# Editing a nanobody against a bacterial ASCH domain protein

The target is a bacterial ASCH domain-containing protein: MDALIILKEPLDKILSGKKTWEIRGKRCHKRGKIALIESKSGTIVGTAELVDCVGPLTVAEFNKNAKKAGASPLKSKSDFYYEATYAWVLKNAKRFKKPIKYKHKRGVVIWHPVDI

The starting binder is a 118-residue nanobody: QVQLVESGGGLVRPGGSLRLSCAASGSSFSDYAMGWYRQAPGKQRELVARIRVDGSTIYADSVKGRFTISRDNAKNAVYLQMNSLKPEDTAVYYCNALAASSPGIHYWGQGTQVTVSS

A model of the two together, with the target as the first chain:
Amino acid sequence: MDALIILKEPLDKILSGKKTWEIRGKRCHKRGKIALIESKSGTIVGTAELVDCVGPLTVAEFNKNAKKAGASPLKSKSDFYYEATYAWVLKNAKRFKKPIKYKHKRGVVIWHPVDI
Amino acid sequence: QVQLVESGGGLVRPGGSLRLSCAASGSSFSDYAMGWYRQAPGKQRELVARIRVDGSTIYADSVKGRFTISRDNAKNAVYLQMNSLKPEDTAVYYCNALAASSPGIHYWGQGTQVTVSS
């Protein structure tokens, strides 16, 4: 199973269901169940299902869906981190009762293979 | 979450220089793109400069060659060196943090006033 590393605050929003759009700079063709790693924790904290990829997003499209991204509306295109912005659409996010340790590979990549 | 505190604003004459500082606390600073925005009276807030986690930068056209953004991850700080200041640079300057892994989430400081006047 492939895992995605996410910062604690946006990850907590994903795991609570408040955020279903994970914002990235590339179109995603991967679908299905993924593991969720909290950045700098050394642990897998849950799972979600990657069901769609929407984009490239305009500011208007992002703002219409800002709640799904767990974000406030943007004022202009310069507020985006990426040159081209995509939403990786998640559903059925579930927090584990107990975090699972994983072995972090150096040279961070987007997808981390994990054995769970 | 990230808490941001700006400093270094003030009154300066045209052609002068000023250095803004932003101290960050909370989450890991090195995981954020850091930026400076400004808002003049009656105008929309605009991006002035951004420095990404990989060290790459962007600048508004109006400040290229005059302003330099830098960061010090060891001190959890971001800086804006402003040279050759013009009256048009008068604004409230805001420090901004943008999460690299989920960039729809912005954190803002309270702002620091910069006034360029004779």
């Amino acid at each position: 199973m492939d895992a995605l590393i996410i910062l604690k605050e946006p990850l907590d929003k994903i795991l609570s269901g408040k955020k279903t759009w994970e914002i990235r700079g590339k179109r995603c063709h991967k679908r299905g169940k993924i593991a969720l790693i909290e950045s700098k924790s050394g642990t897998i904290v849950g799972t979600a299902e990657l069901v769609d990829c929407v984009g490239p997003l305009t500011v208007a499209e992002f703002n219409k869906n800002a709640k799904k991204a767990g974000a406030s509306p943007l004022k202009s295109k310069s507020d985006f981190y990426y040159e081209a912005t995509y939403a990786w659409v998640l559903k059925n996010a579930k927090r584990f009762k107990k975090p699972i340790k994983y072995k972090h590979k150096r040279g961070v990549v987007i997808w981390h293979p994990v054995d769970i | 979450q990230v808490q941001l505190v700006e400093s270094g604003g003030g009154l300066v004459r045209p052609g002068g220089s000023l250095r803004l500082s932003c101290a960050a606390s909370g989450s890991s600073f090195s995981d954020y793109a850091m930026g400076w925005y400004r808002q003049a009276p009656g105008k929309q807030r605009e991006l002035v400069a951004r420095i990404r986690v990989d060290g790459s930068t962007i600048y508004a056209d109006s400040v290229k060659g005059r302003f330099t953004i830098s960061r010090d991850n060891a001190k959890n700080a971001v800086y804006l060196q402003m040279n050759s200041l013009k009256p048009e640079d008068t604004a409230v300057y805001y420090c901004n943090a943008l999460a690299a892994s989920s960039p729809g989430i912005h954190y803002w400081g309270q702002g620091t006033q910069v006034t360029v006047s004779s």

The site brings together the target's nonpolar L7, P10 and I23, its charged E9, K19 and K40, and a stretch from S78 to Y82. At the start, the nanobody's CDR1 lies against L7, its CDR2 and framework meet S78, D79 and Y81, and its CDR3 spans the site from P10 to Y82. Numbering is sequential along each chain, not by an antibody scheme.

All structures and outcomes here are computed, with each verdict resting on a predicted interface's score instead of an experiment. Each trial edits the working design, meaning the best one so far.

## Trial 1: S28Y

S28Y, in CDR1, is predicted to destabilize the complex. The serine only grazes target K40, and with tyrosine the nanobody has no reliable placement. The ring may be too bulky here, though such a faint original contact explains little.

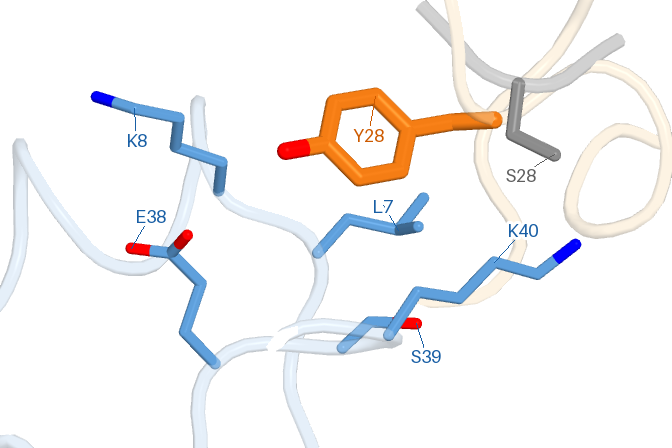
S28Y near target L7 and K40, with the old side chain gray, the new one orange and target residues blue. Here and below, any dashes link polar atoms that lie close in one sampled model; the discussion ignores those that don't recur across predictions.

## Trial 2: A33Y, S102R and G104E

Together, A33Y in CDR1 and S102R and G104E in CDR3 lower predicted affinity. Beforehand, A33 rests on target Y81, S102 touches target P10 and hydrogen-bonds to K19, and G104 skims target F62, A71 and S72. The variant's binding mode is uncertain. Three small residues grow at once, so crowding is plausible, but no single edit can be blamed.

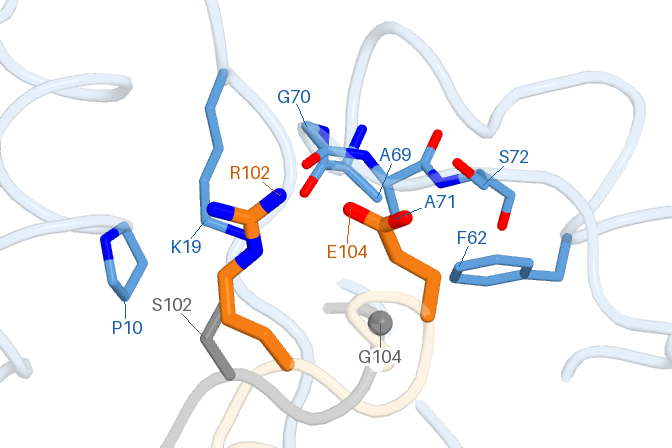
S102R and G104E, laid onto the earlier design's pose, near target P10, K19, F62 and A71.

## Trial 3: A99L

The CDR3 edit A99L is predicted to stabilize the complex. Alanine hardly reaches target L7 and Y81, whereas leucine settles against L7 and E9. The longer nonpolar side chain probably fills spare room, outweighing the loss of binder Y32's contact with L7. L99 joins the working design.

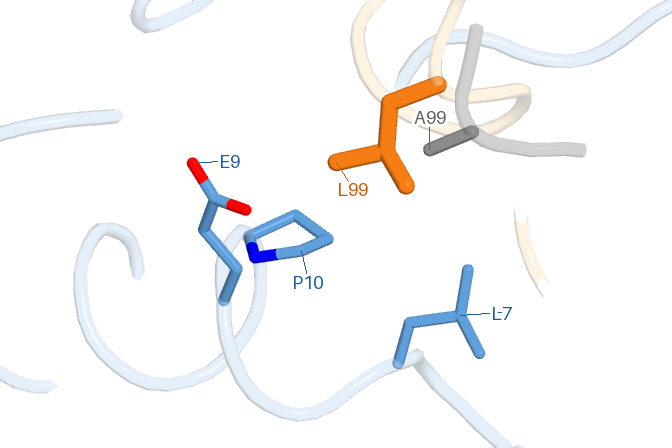
A99L with target L7, E9 and P10.

## Trial 4: D31A

With D31A in CDR1, the design is inferior by the score. In the working design, the aspartate lies against target L7 and forms a salt bridge with K40. Alanine cannot pair with the lysine, which may be why the model finds no convincing arrangement.

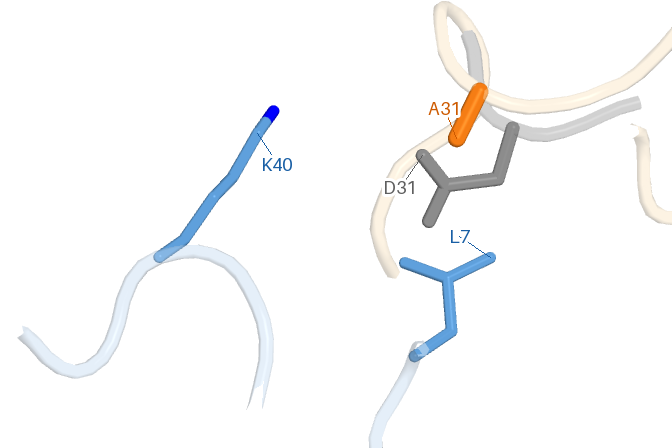
D31A beside target L7 and K40.

## Trial 5: R52I

Predicted affinity is lower with R52I in CDR2. Arginine lies against the ring of target Y81, while the isoleucine variant cannot be placed with confidence. A shorter, branched side chain may cover that ring less well, so being nonpolar seems insufficient here.

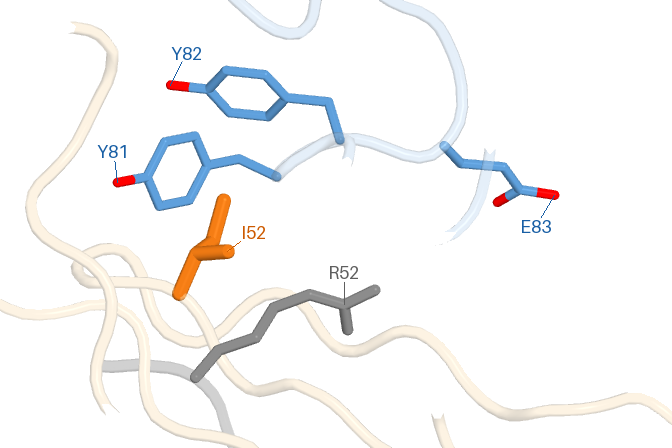
R52I near target Y81, Y82 and E83.

## Trial 6: R50G

R50G, also in CDR2, is predicted to destabilize the complex severely. The arginine hydrogen-bonds to the backbone of target S78, and without it the pose becomes uncertain. Glycine removes the donor and the entire side chain, probably costing an anchor and leaving a gap.

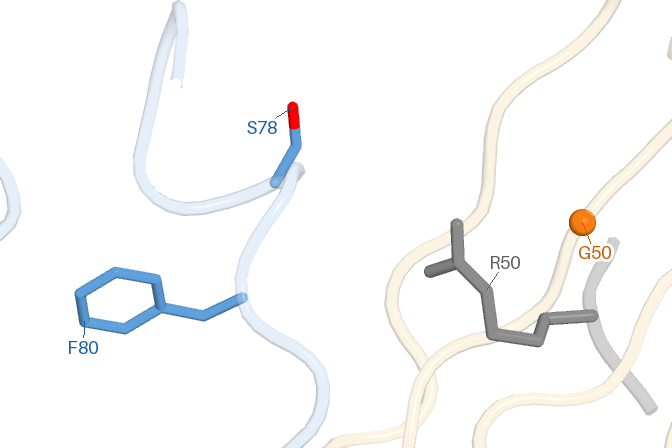
R50G with target S78 and F80.

## Trial 7: G104S

G104S in CDR3 is inferior by the score. Glycine sits lightly alongside target F62, A71, S72 and L74, and serine makes firmer contact with A71. The contacts don't explain the decline. Perhaps the loop benefits from backbone angles that glycine adopts most easily.

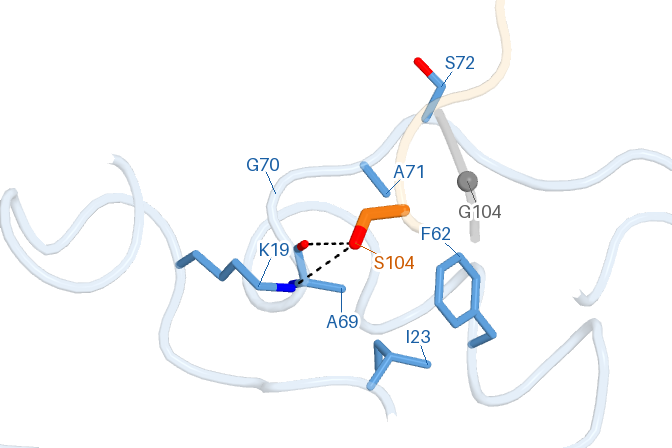
G104S among target F62, A71 and S72.

## Trial 8: L98Q

Making L98Q in CDR3 lowers predicted affinity. Leucine presses against target Y81, but glutamine yields no dependable model of the complex. A polar amide is probably a poorer partner for the aromatic ring than leucine's hydrocarbon.

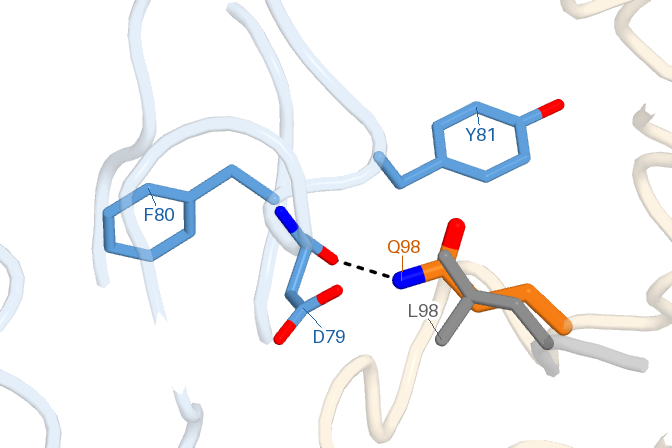
L98Q next to target D79, F80 and Y81.

## Trial 9: A100P

A100P in CDR3 is superior by the score. Alanine touches target Y81, and proline reaches both Y81 and L7. Elsewhere, binder S102 gains a hydrogen bond to the backbone of target A69, while binder L99 loses contact with L7. Proline's ring likely helps by adding nonpolar surface and stiffening the loop. P100 is carried forward.

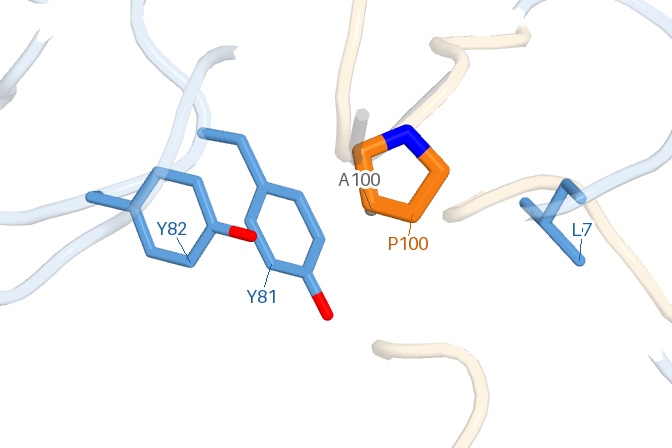
A100P with target L7, Y81 and Y82.

## Trial 10: I105N

Predicted affinity is much lower with I105N in CDR3. Isoleucine leans on target A71. Asparagine keeps that contact and adds hydrogen bonds to the backbone of target G70 and S72, while binder S102 loses its bond to A69. The contacts don't readily explain so large a drop, but they show that new hydrogen bonds need not improve a design.

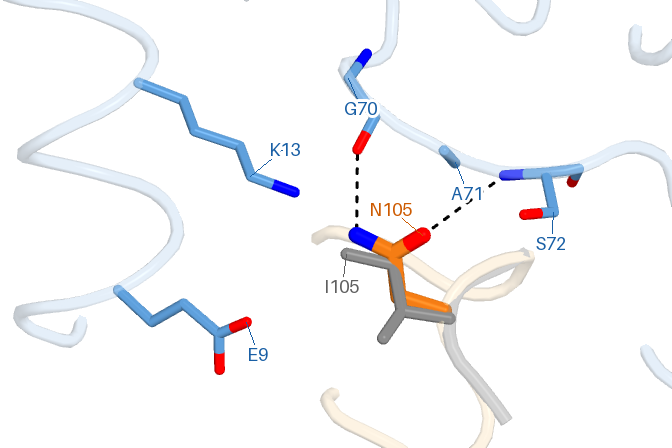
I105N alongside target G70, A71 and S72.

## Trial 11: S101Y

The CDR3 edit S101Y is predicted to destabilize the complex greatly. Serine nestles against target P10, and its backbone hydrogen-bonds to target K19. With tyrosine, no trustworthy pose emerges. The loop runs close to the target here, so a large ring probably pushes it out of position.

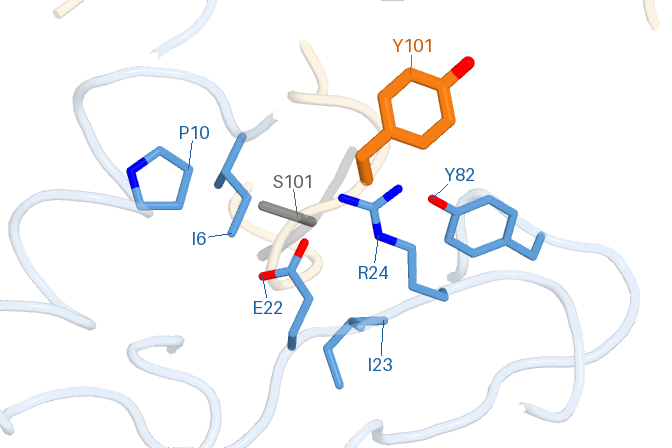
S101Y near target P10, E22 and I23.

## Trial 12: P100E

P100E in CDR3 is far inferior by the score. Proline bridges target L7 and Y81, whereas glutamate leaves the docking unresolved. It would put a charge between two largely nonpolar side chains and loosen the backbone. Both alanine and proline seem better suited to this spot.

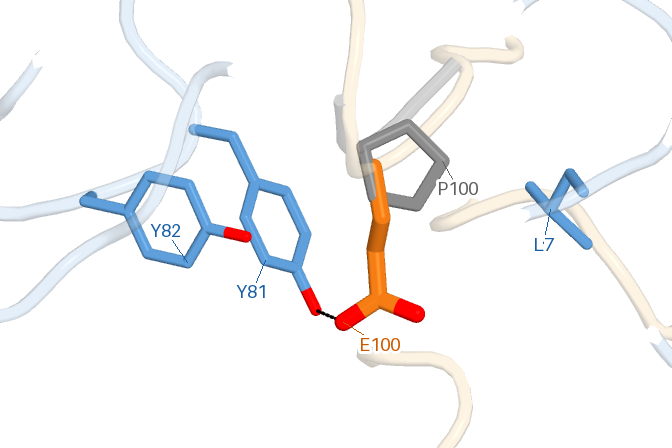
P100E with target L7, Y81 and Y82.

## Trial 13: L98Y

With L98Y in CDR3, predicted affinity falls sharply. Leucine's contact with target Y81 gives way to a complex that cannot be modelled reliably. Since glutamine also fares poorly, the position appears to need both leucine's nonpolar character and its moderate size.

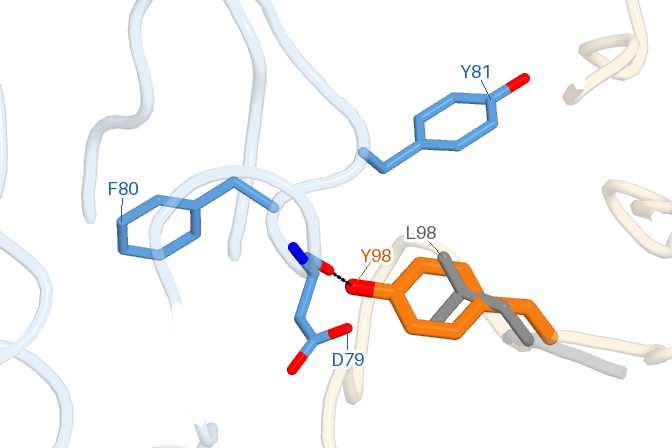
L98Y beside target D79, F80 and Y81.

## Trial 14: D31R

D31R in CDR1 is predicted to destabilize the complex strongly. Aspartate touches target L7 and pairs with K40, while the arginine variant has no clear placement. Reversing the charge costs more than removing it with alanine, consistent with attraction to the lysine turning into repulsion.

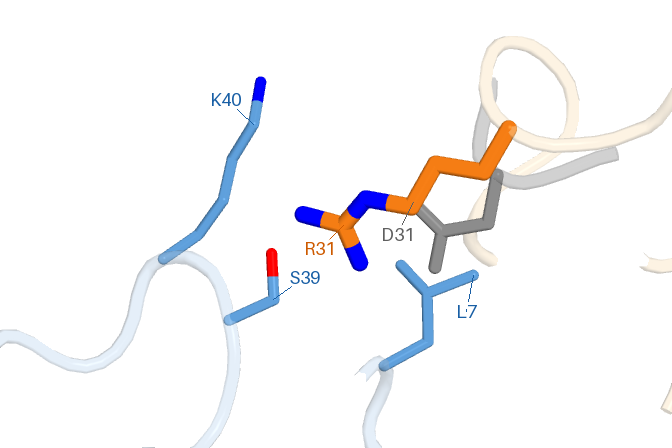
D31R near target L7, S39 and K40.

## Trial 15: Y32V

The CDR1 edit Y32V gives lower predicted affinity. In the working design, the tyrosine hydrogen-bonds to target E9, but valine makes no lasting contact. Binder L99 also loses touch with E9, and binder S101 with target P10. The tyrosine may therefore help support the neighboring CDR3.

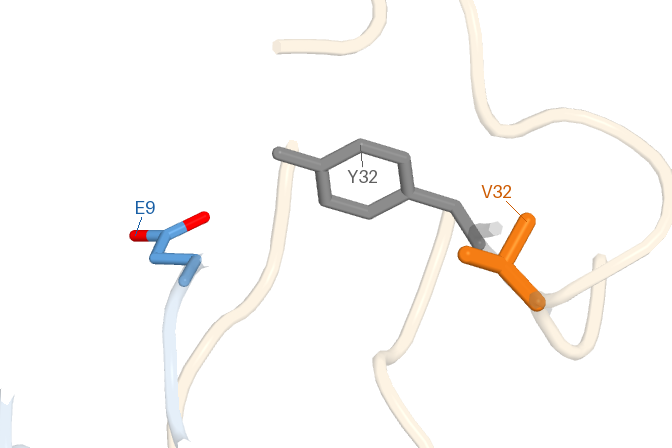
Y32V with target E9.

## Trial 16: L99D

L99D in CDR3 is far inferior by the score. Leucine rests against target E9, and aspartate leaves the binding geometry in doubt. It trades nonpolar surface for a negative charge beside a glutamate, a likely source of repulsion. Leucine outperforms both the small and the acidic residue tried here.

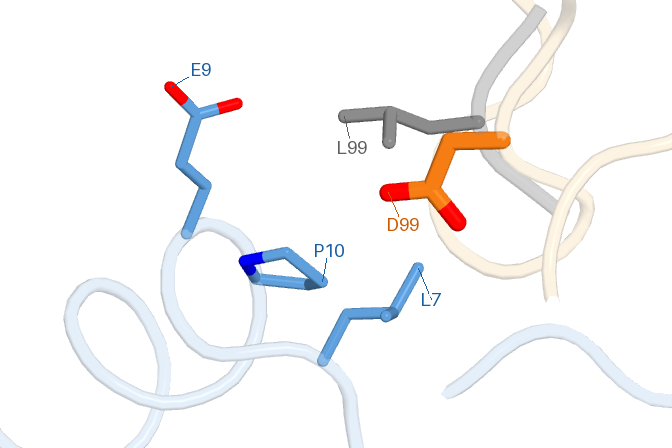
L99D near target L7, E9 and P10.

## Trial 17: R52Y, P103A and I105N

Combining R52Y in CDR2 with P103A and I105N in CDR3 is predicted to stabilize the complex. Y52 keeps arginine's contact with target Y81 and adds a hydrogen bond to its backbone. A103 retains proline's contacts with target I23 and F62 but not F80. N105 touches target A71, as isoleucine does.

Binder R50 gains a hydrogen bond to the backbone of target F80, and the backbone of binder P100 gains one to target Y82. Binder S102 loses its bonds to target K19 and A69.

A firmer hold around Y81 may explain the gain, but no edit can be credited alone. I105N is strongly unfavorable by itself, so its effect is either offset or changed by the others. All three enter the working design.

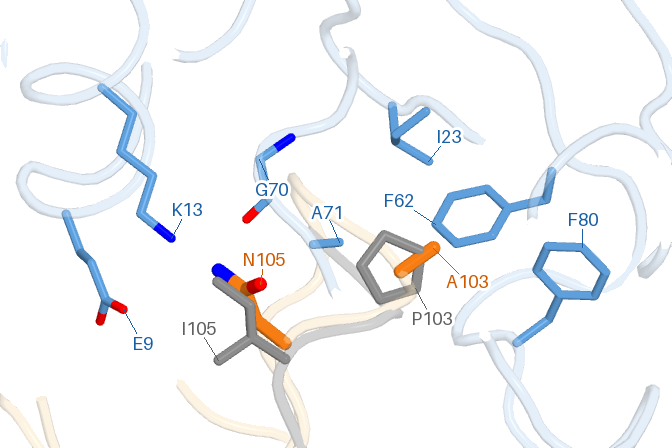
P103A and I105N with target I23, F62, A71 and F80.

## Trial 18: S30D

Predicted affinity is higher with S30D in CDR1. Serine hydrogen-bonds to target K40, whereas aspartate only brushes it. Binder P100 also loses its backbone bond to target Y82, and binder N105 its contact with target A71. These contacts don't account for the gain, although longer-range attraction to the lysine could contribute. D30 is kept.

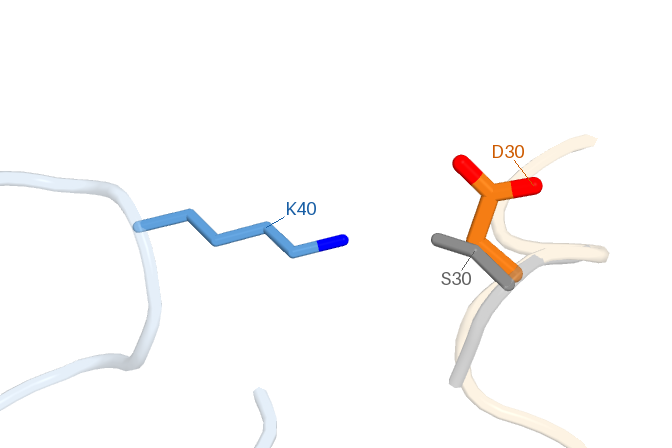
S30D beside target K40.

## The final design

The best design overall carries S30D, R52Y, A99L, A100P, P103A and I105N. It is far superior to the start by the score, and its interface is predicted with confidence.

Its sequence is: QVQLVESGGGLVRPGGSLRLSCAASGSSFDDYAMGWYRQAPGKQRELVARIYVDGSTIYADSVKGRFTISRDNAKNAVYLQMNSLKPEDTAVYYCNALLPSSAGNHYWGQGTQVTVSS

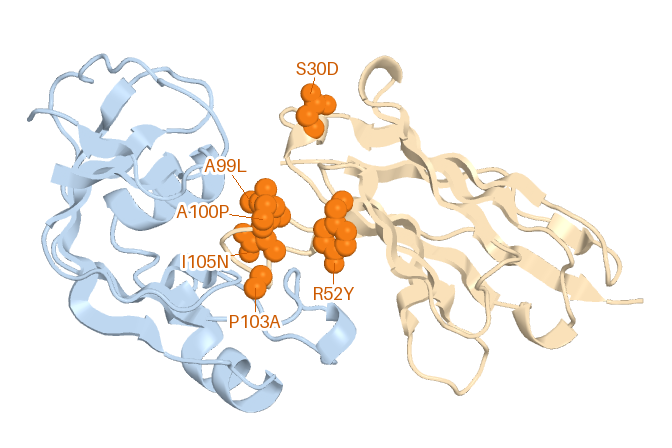
The final complex, with the target pale blue, the binder pale orange and the side chains that differ from the start as orange spheres.

## What this target wants

The predictions favor a close, largely nonpolar fit around target Y81 and L7. In the final design, binder A33, Y52, L98 and P100 surround Y81, while L99 and P100 cover L7. Leucine is preferred at 98 and 99, and proline at 100. Y52 and A103, the latter against target I23 and F62, are supported only as part of a combination with N105.

Polar contacts frame this core. The predictions favor acidic residues at binder positions 30 and 31, near target K40, with D31 forming the salt bridge. They also favor R50, which bonds to the backbone of target S78 and F80, and a small serine at 101, which ends up hydrogen-bonded to target K19, E22 and I23. Binder Y37 and H106 hold target D79, and binder Y107 holds target E9, though no trial tests these three.

The predictions argue against tyrosine at binder positions 28, 98 and 101, glutamine at 98, acidic side chains at 99 and 100, and losing or reversing the charge at 31. They also disfavor valine for Y32, isoleucine at 52, stripping away R50's side chain, serine for G104, and asparagine at 105 on its own.